A tyrosine on one helix of PadR, a PadR family transcriptional regulator from Actinomycetes, meets all three CDR loops of the starting nanobody.

Target sequence: MPVNSLPAEWLRGTLSLCVLGLLSEGDSYGYAITERLEEAGLGVIKGGTLYPLLARLESQQLVEPVWRSGQGPDRKYLHLTDAGRSELTDLRSRWKRFASTVDSLAHGRTKDDHGG

Starting nanobody: EVQLVESGGGLVQPGGSLRLSCAASDYNFRSYLMGWYRQAPGKGREFVAAIFSDGDAFYADSVKGRFTISRDNSKNTVYLQMNSLRAEDTAVYYCAADLNADMGAYYWGQGTQVTVSS

In silico complex, binder last:
Amino acid sequence: MPVNSLPAEWLRGTLSLCVLGLLSEGDSYGYAITERLEEAGLGVIKGGTLYPLLARLESQQLVEPVWRSGQGPDRKYLHLTDAGRSELTDLRSRWKRFASTVDSLAHGRTKDDHGG
Amino acid sequence: EVQLVESGGGLVQPGGSLRLSCAASDYNFRSYLMGWYRQAPGKGREFVAAIFSDGDAFYADSVKGRFTISRDNSKNTVYLQMNSLRAEDTAVYYCAADLNADMGAYYWGQGTQVTVSS
């Protein structure tokens, strides 16, 4: 099944965690981030989805711009801050608990839960 | 090459309003992600607001509800309406053009000073 068939709500709710995770591997920029997400199977992430998310992470000081300047236009790289690394660590732990809870609820209670 | 010229900065009291304008010299204006950044003394350049070619806009949390970005593609101009101004809004404001968002290439204006002081 192609990953781009995932419910949009799931991607919308998890994309920031994925982006912070990618940035923990090193500085990156918008196009490279979209390529990595697509390669990981999350489908094509449009700029209309990605850029507002990146702006929010920047506003929250979880990432910061590193401007690469030269003779042409500047390029905006994003760097995961110390606060961003701390947030990522917390989110990884909370995701593990959340995912376990959702999986349990989605499977429901089995008949074996009755002791008799 | 894209040339951007900002105007509308000035001195204003807290609670006041200003409207910034940015005129672009490039006939491809309507295809760009246009935006505003600001830089206070001793600080890095901070994102303020951006607007896509179709008019969708997004904002830094610190300015939501107070600032409105808009664009007029027929005049190659982007605007920033700044209301309820605060001392912390004091900065040089730069217009930015992001040529094709996937490349992250940014062109800048020279900046316009906004000073919020009583």

That tyrosine is target Y51, with numbering sequential along each chain rather than by an antibody scheme. Every structure here, and every gain or loss in binding, is computed rather than measured. Each variant is made from and compared with the incumbent, the best design so far.

## Variant 1

Binder Y107, in CDR3, rests against target P73. What does Y to P at position 107 do?

Predicted affinity decreases sharply, and no reliable binding pose emerges. Proline may distort the neighboring backbone, which hydrogen-bonds to target D74.

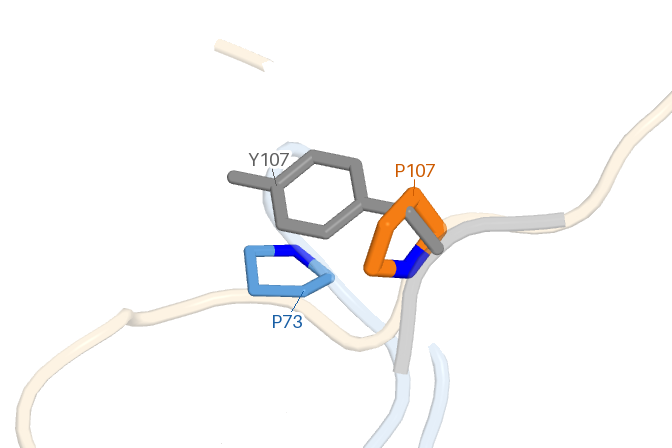
Y to P at position 107 beside target P73, with the old side chain gray, the new orange and the target blue. The close-ups each come from a single predicted structure, whose polar contacts are dashed; only those that persist from model to model count as bonds in the text.

## Variant 2

In CDR3, D102 touches target Y31 and makes backbone hydrogen bonds to Y31 and Y51. What if D to G at position 102 accompanies Y to R at position 107, beside target P73?

The pair comes out far behind in the prediction. With no trustworthy pose, the blame cannot be divided.

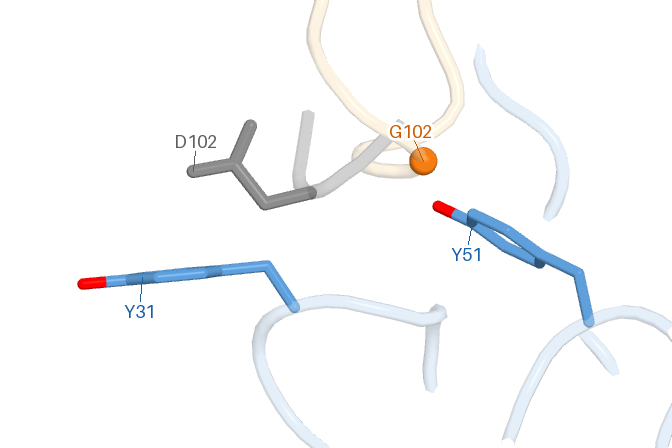
D to G at position 102, with target Y31 and Y51.

## Variant 3

How does D to G at position 102, beside target Y31 and Y51, fare alone?

Predicted affinity is lower. Glycine only grazes target G30 and Y51. Binder M103 takes over contact with target Y31, but apparently cannot make up for the missing side chain.

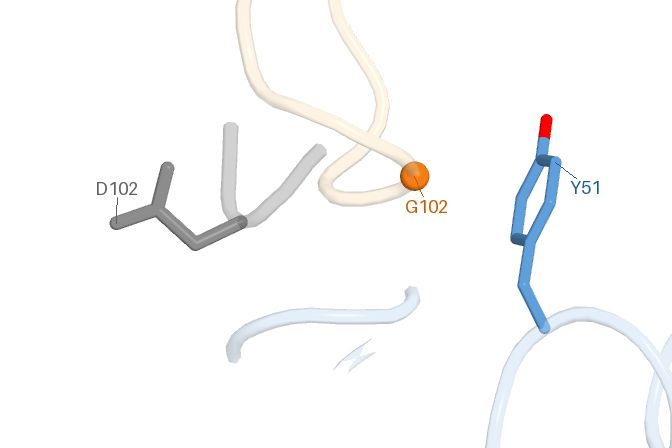
D to G at position 102, with target Y51.

## Variant 4

In CDR2, F58 covers helical target residues Y51, P52 and A55. What follows from F to L at position 58 with D to S at position 102, beside target Y31?

The modelled interface deteriorates badly, leaving the nanobody's placement uncertain. Either substitution could be responsible.

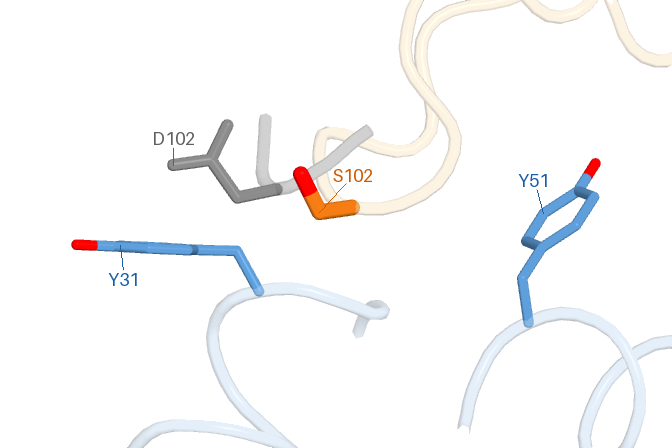
D to S at position 102, with target Y31 and Y51.

## Variant 5

What about F to Y at position 58, on that same target helix, with Y to M at position 107, against target P73?

This is predicted to be very harmful, and no dependable pose results. Burying a hydroxyl, losing a ring, or both may be costly.

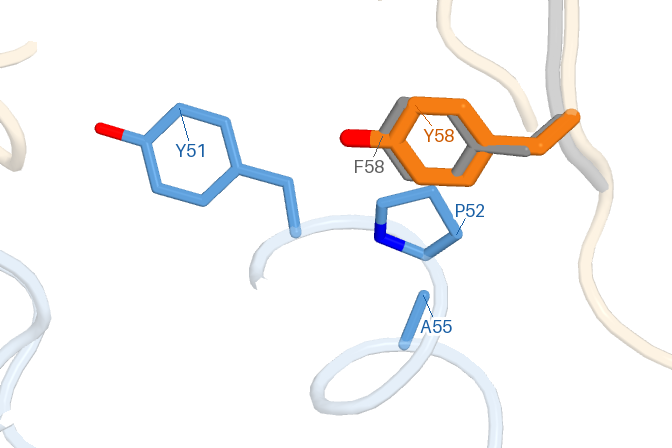
F to Y at position 58, with target Y51, P52 and A55.

## Variant 6

In CDR3, D98 only brushes target Y51, while D102 engages target Y31 and Y51. What do D to E at position 98 and D to R at position 102 do?

Predicted affinity increases, and both substitutions enter the incumbent. The longer E98 hydrogen-bonds to target Y51, while R102 lies against target Y31 without the former backbone bonds. Extra reach may help, though neither substitution is tested alone.

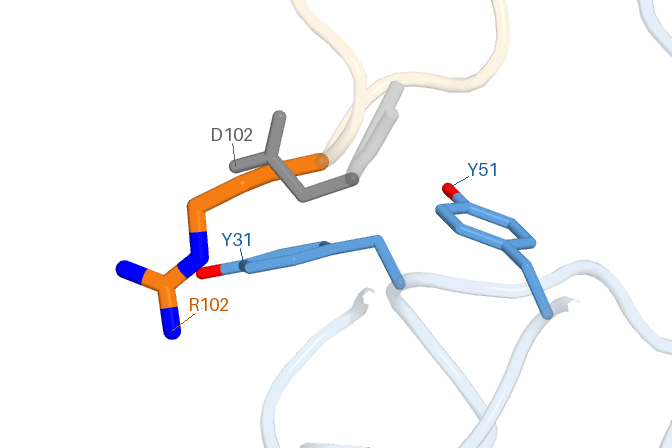
D to R at position 102, with target Y31 and Y51.

## Variant 7

In CDR3, A105 touches target P73. How does A to Y at position 105 compare?

It is predicted to be harmless but no real gain, so the incumbent stays. Tyrosine keeps target P73 and adds packing and a hydrogen bond with R75, while binder G104 gains a backbone bond to target K76. These additions do not explain the tie.

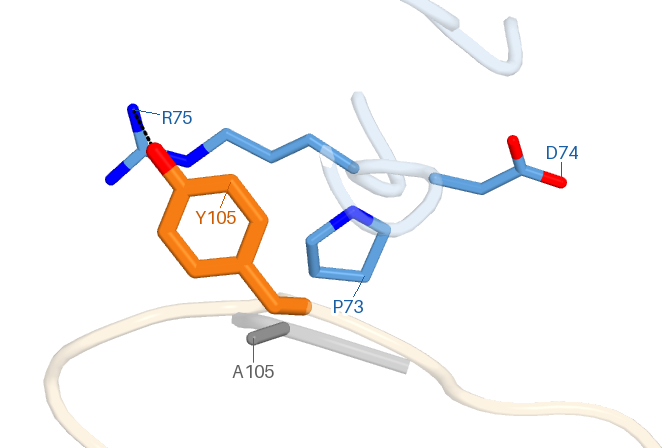
A to Y at position 105, with target P73, D74 and R75.

## Variant 8

In CDR3, N100 has no lasting contact, while Y106 lies against target W67, D74 and K76 and pairs backbones with D74. What comes of N to L at position 100 with Y to F at position 106?

The modelled interface improves, and both are carried forward. L100 settles against target Y51, and F106 keeps the tyrosine's contacts. Binder E98 loses its hydrogen bond, but R102 gains a backbone bond to target Y29 and a salt bridge to target E35. Nonpolar cover for Y51 plausibly helps, though the credit belongs to the pair.

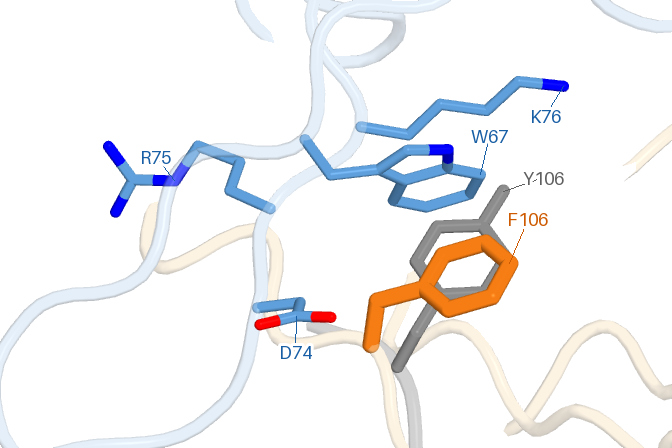
Y to F at position 106, with target W67, D74, R75 and K76.

## Variant 9

Binder L100 contacts target Y51, and binder G104 skims target Y29, D74 and R75. What happens with L to W at position 100 and G to Y at position 104?

Predicted affinity is much lower. W100 reaches target Y31, G47 and Y51, while Y104 meets target Y29 and R75 and bonds to the K76 backbone. However, binder R102 and M103 lose their backbone bonds, suggesting that the bulk displaces the loop.

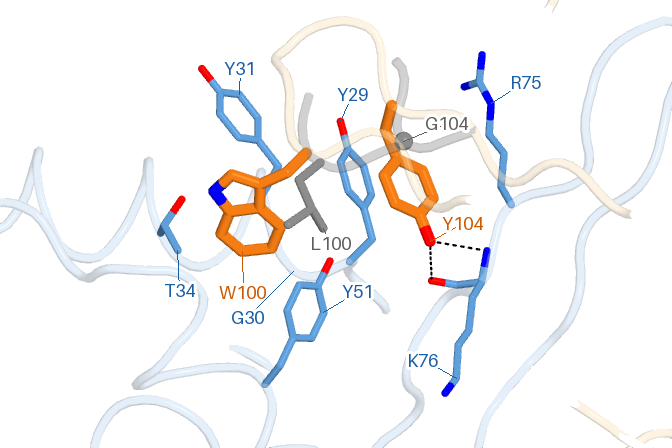
L to W at position 100 and G to Y at position 104, with target residues including Y29, Y31, Y51 and R75.

## Variant 10

In CDR2, F52 covers target G47, G48 and Y51, and F58 covers target Y51, P52 and A55. How do F to N at position 52 and F to Y at position 58 fare?

They fall far behind in the prediction. N52 holds no steady contact, Y58 shifts to target G48 and P52, and binder R102 loses its backbone bond and salt bridge. This helix face probably prefers nonpolar rings.

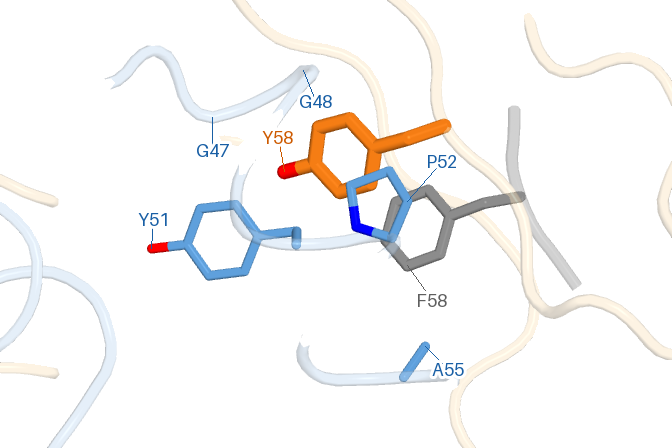
F to Y at position 58, with target G47, G48, Y51, P52 and A55.

## Variant 11

L33, in CDR1, shares target Y51 with binder F58. What results from L to V at position 33 with F to L at position 58?

A large decrease in predicted affinity follows. Both still touch target Y51, but L58 misses A55. Binder E98 replaces L100 against that tyrosine, M103 meets target G30, and R102 loses its backbone bond and salt bridge. Smaller side chains may let CDR3 rearrange unfavorably.

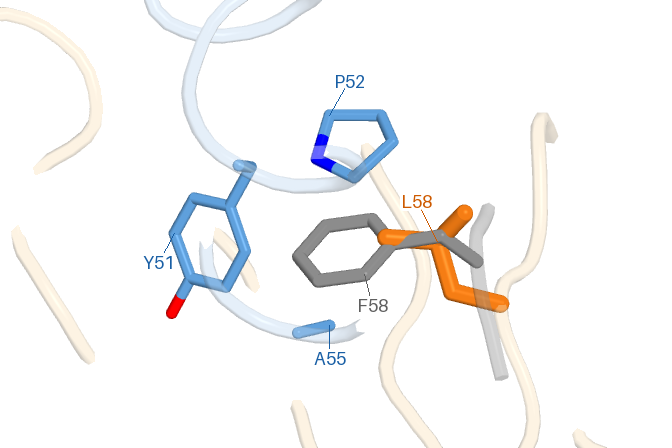
F to L at position 58, with target Y51, P52 and A55.

## Variant 12

Binder L33 and Y107 touch target Y51 and P73 respectively. What of L to I at position 33 with Y to H at position 107?

The modelled interface deteriorates severely, with no convincing pose to show which substitution matters.

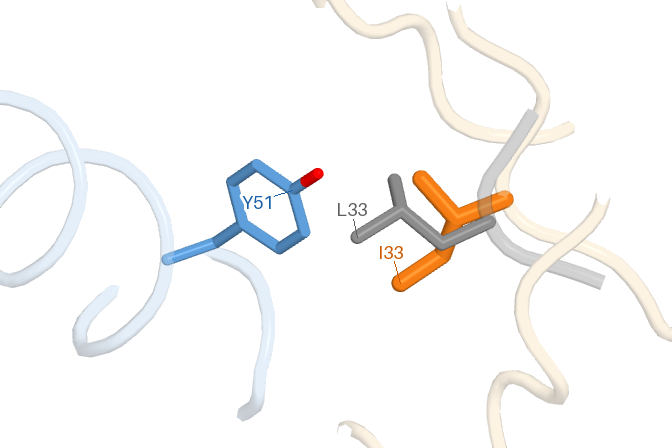
L to I at position 33, with target Y51.

## Variant 13

What if L to R at position 33, against target Y51, joins F to L at position 106, against target W67, D74 and K76?

Together they are predicted to be very harmful. The complex cannot be placed reliably, so a buried charge and lost ring packing are only possible explanations.

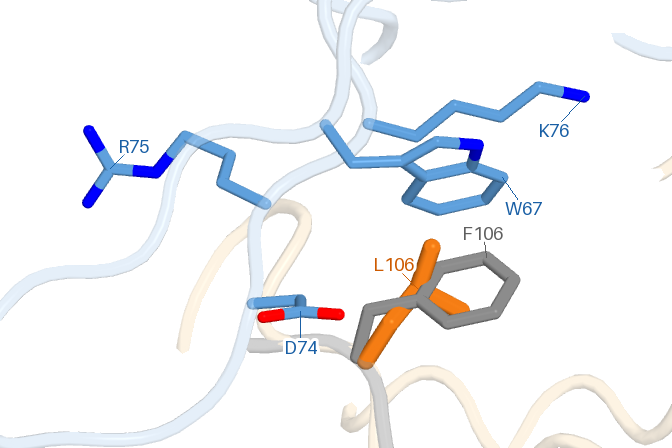
F to L at position 106, with target W67, D74, R75 and K76.

## Variant 14

Binder M103 makes a backbone bond to target R75, and binder F106 lies across target W67, D74 and K76. How do M to W at position 103 and F to I at position 106 compare?

Predicted affinity is far lower. Both positions keep their backbone bonds, but I106 loses the ring's packing, suggesting that backbone pairing alone is insufficient.

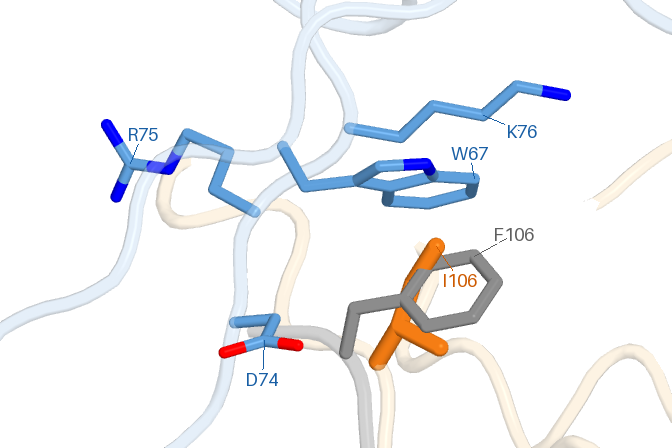
F to I at position 106, with target W67, D74, R75 and K76.

## Variant 15

Binder F58 spans target Y51, P52 and A55. What does F to L at position 58 do by itself?

Predicted affinity decreases steeply, and no credible pose remains. Leucine is also nonpolar, so the ring's breadth and shape probably matter.

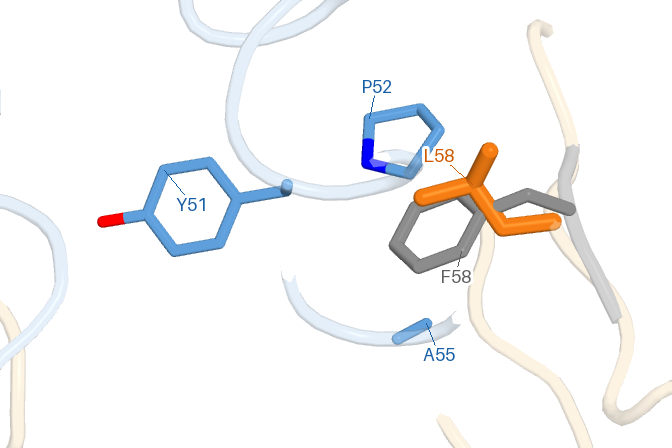
F to L at position 58, with target Y51, P52 and A55.

## Variant 16

In the incumbent's CDR3, A101 only grazes target Y29 and Y31. What is the effect of A to D at position 101?

The variant comes out ahead in the prediction and becomes the incumbent. D101 touches the same residues just as lightly, so contacts do not explain the gain.

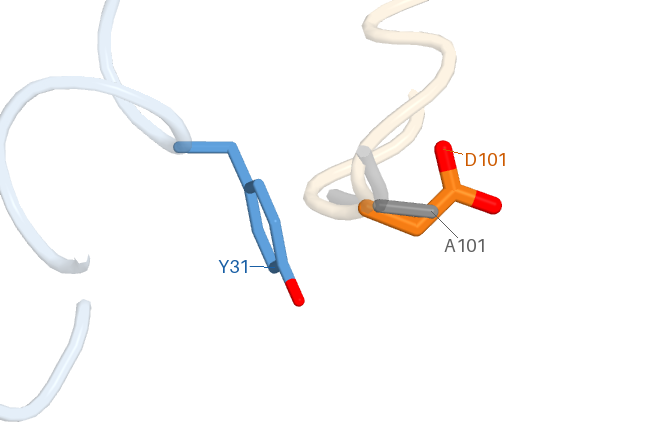
A to D at position 101, with target Y31.

## Variant 17

Binder Y107 still rests on target P73. How does Y to L at position 107 fare?

Predicted affinity is lower, although leucine keeps the contact. An aromatic face may fit the proline ring better.

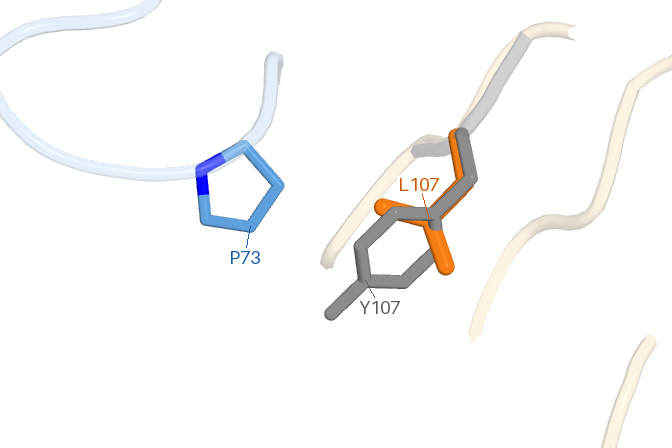
Y to L at position 107, with target P73.

## Variant 18

Binder L33 touches target Y51, and binder F52 now covers target G47, G48, Y51 and P52. What follows from L to Q at position 33 with F to I at position 52?

The modelled interface deteriorates greatly. Q33 keeps its contact, but I52 merely brushes the glycines, and binder Y37 loses packing against target K76. A branched side chain may fit the flat glycine patch poorly, though glutamine could contribute.

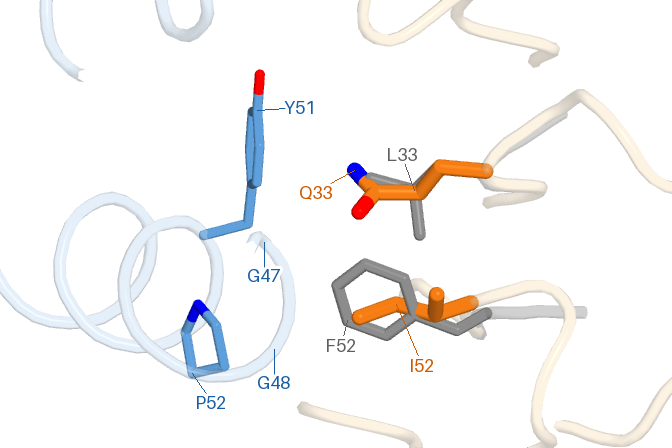
F to I at position 52 and L to Q at position 33, with target G47, G48, Y51 and P52.

## Variant 19

What happens when L to Q at position 33, against target Y51, accompanies Y to E at position 107, against target P73?

The pair lands far behind in the prediction, without a settled pose. Polar side chains may suit these ring contacts poorly.

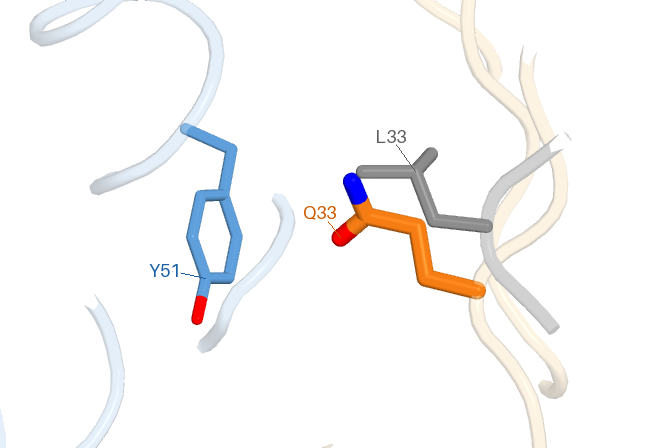
L to Q at position 33, with target Y51.

## What the target wants

The best design is variant 16, with far higher predicted affinity than the start and a confidently modelled interface. It carries D to E at position 98, N to L at 100, A to D at 101, D to R at 102 and Y to F at 106.

Final nanobody: EVQLVESGGGLVQPGGSLRLSCAASDYNFRSYLMGWYRQAPGKGREFVAAIFSDGDAFYADSVKGRFTISRDNSKNTVYLQMNSLRAEDTAVYYCAAELLDRMGAFYWGQGTQVTVSS

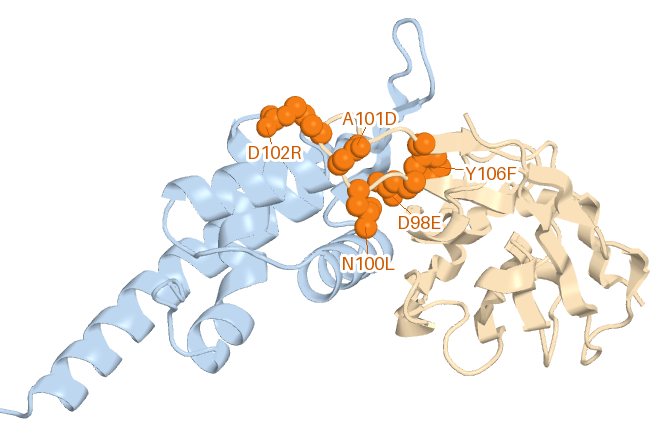
The final complex, with the target pale blue, the binder pale orange and substituted side chains as orange spheres.

Around target Y51, the predictions favor nonpolar cover from binder F52, F58, L33 and L100, with only F58 tested alone. Along the target strands and adjoining P73, they favor aromatic rings at binder positions 106 and 107, with backbone bonds from 103 and 106. Framework residues Y37, F47, D61 and W108 also make contact but are untested.

Near target Y31 and E35, the predictions favor binder R102, introduced alongside E98, and aspartate at 101. They disfavor glycine at 102, leucine at 58, proline or leucine at 107, combined bulk at 100 and 104, and every tested pair that replaces binder L33 or removes the ring at 52 or 106.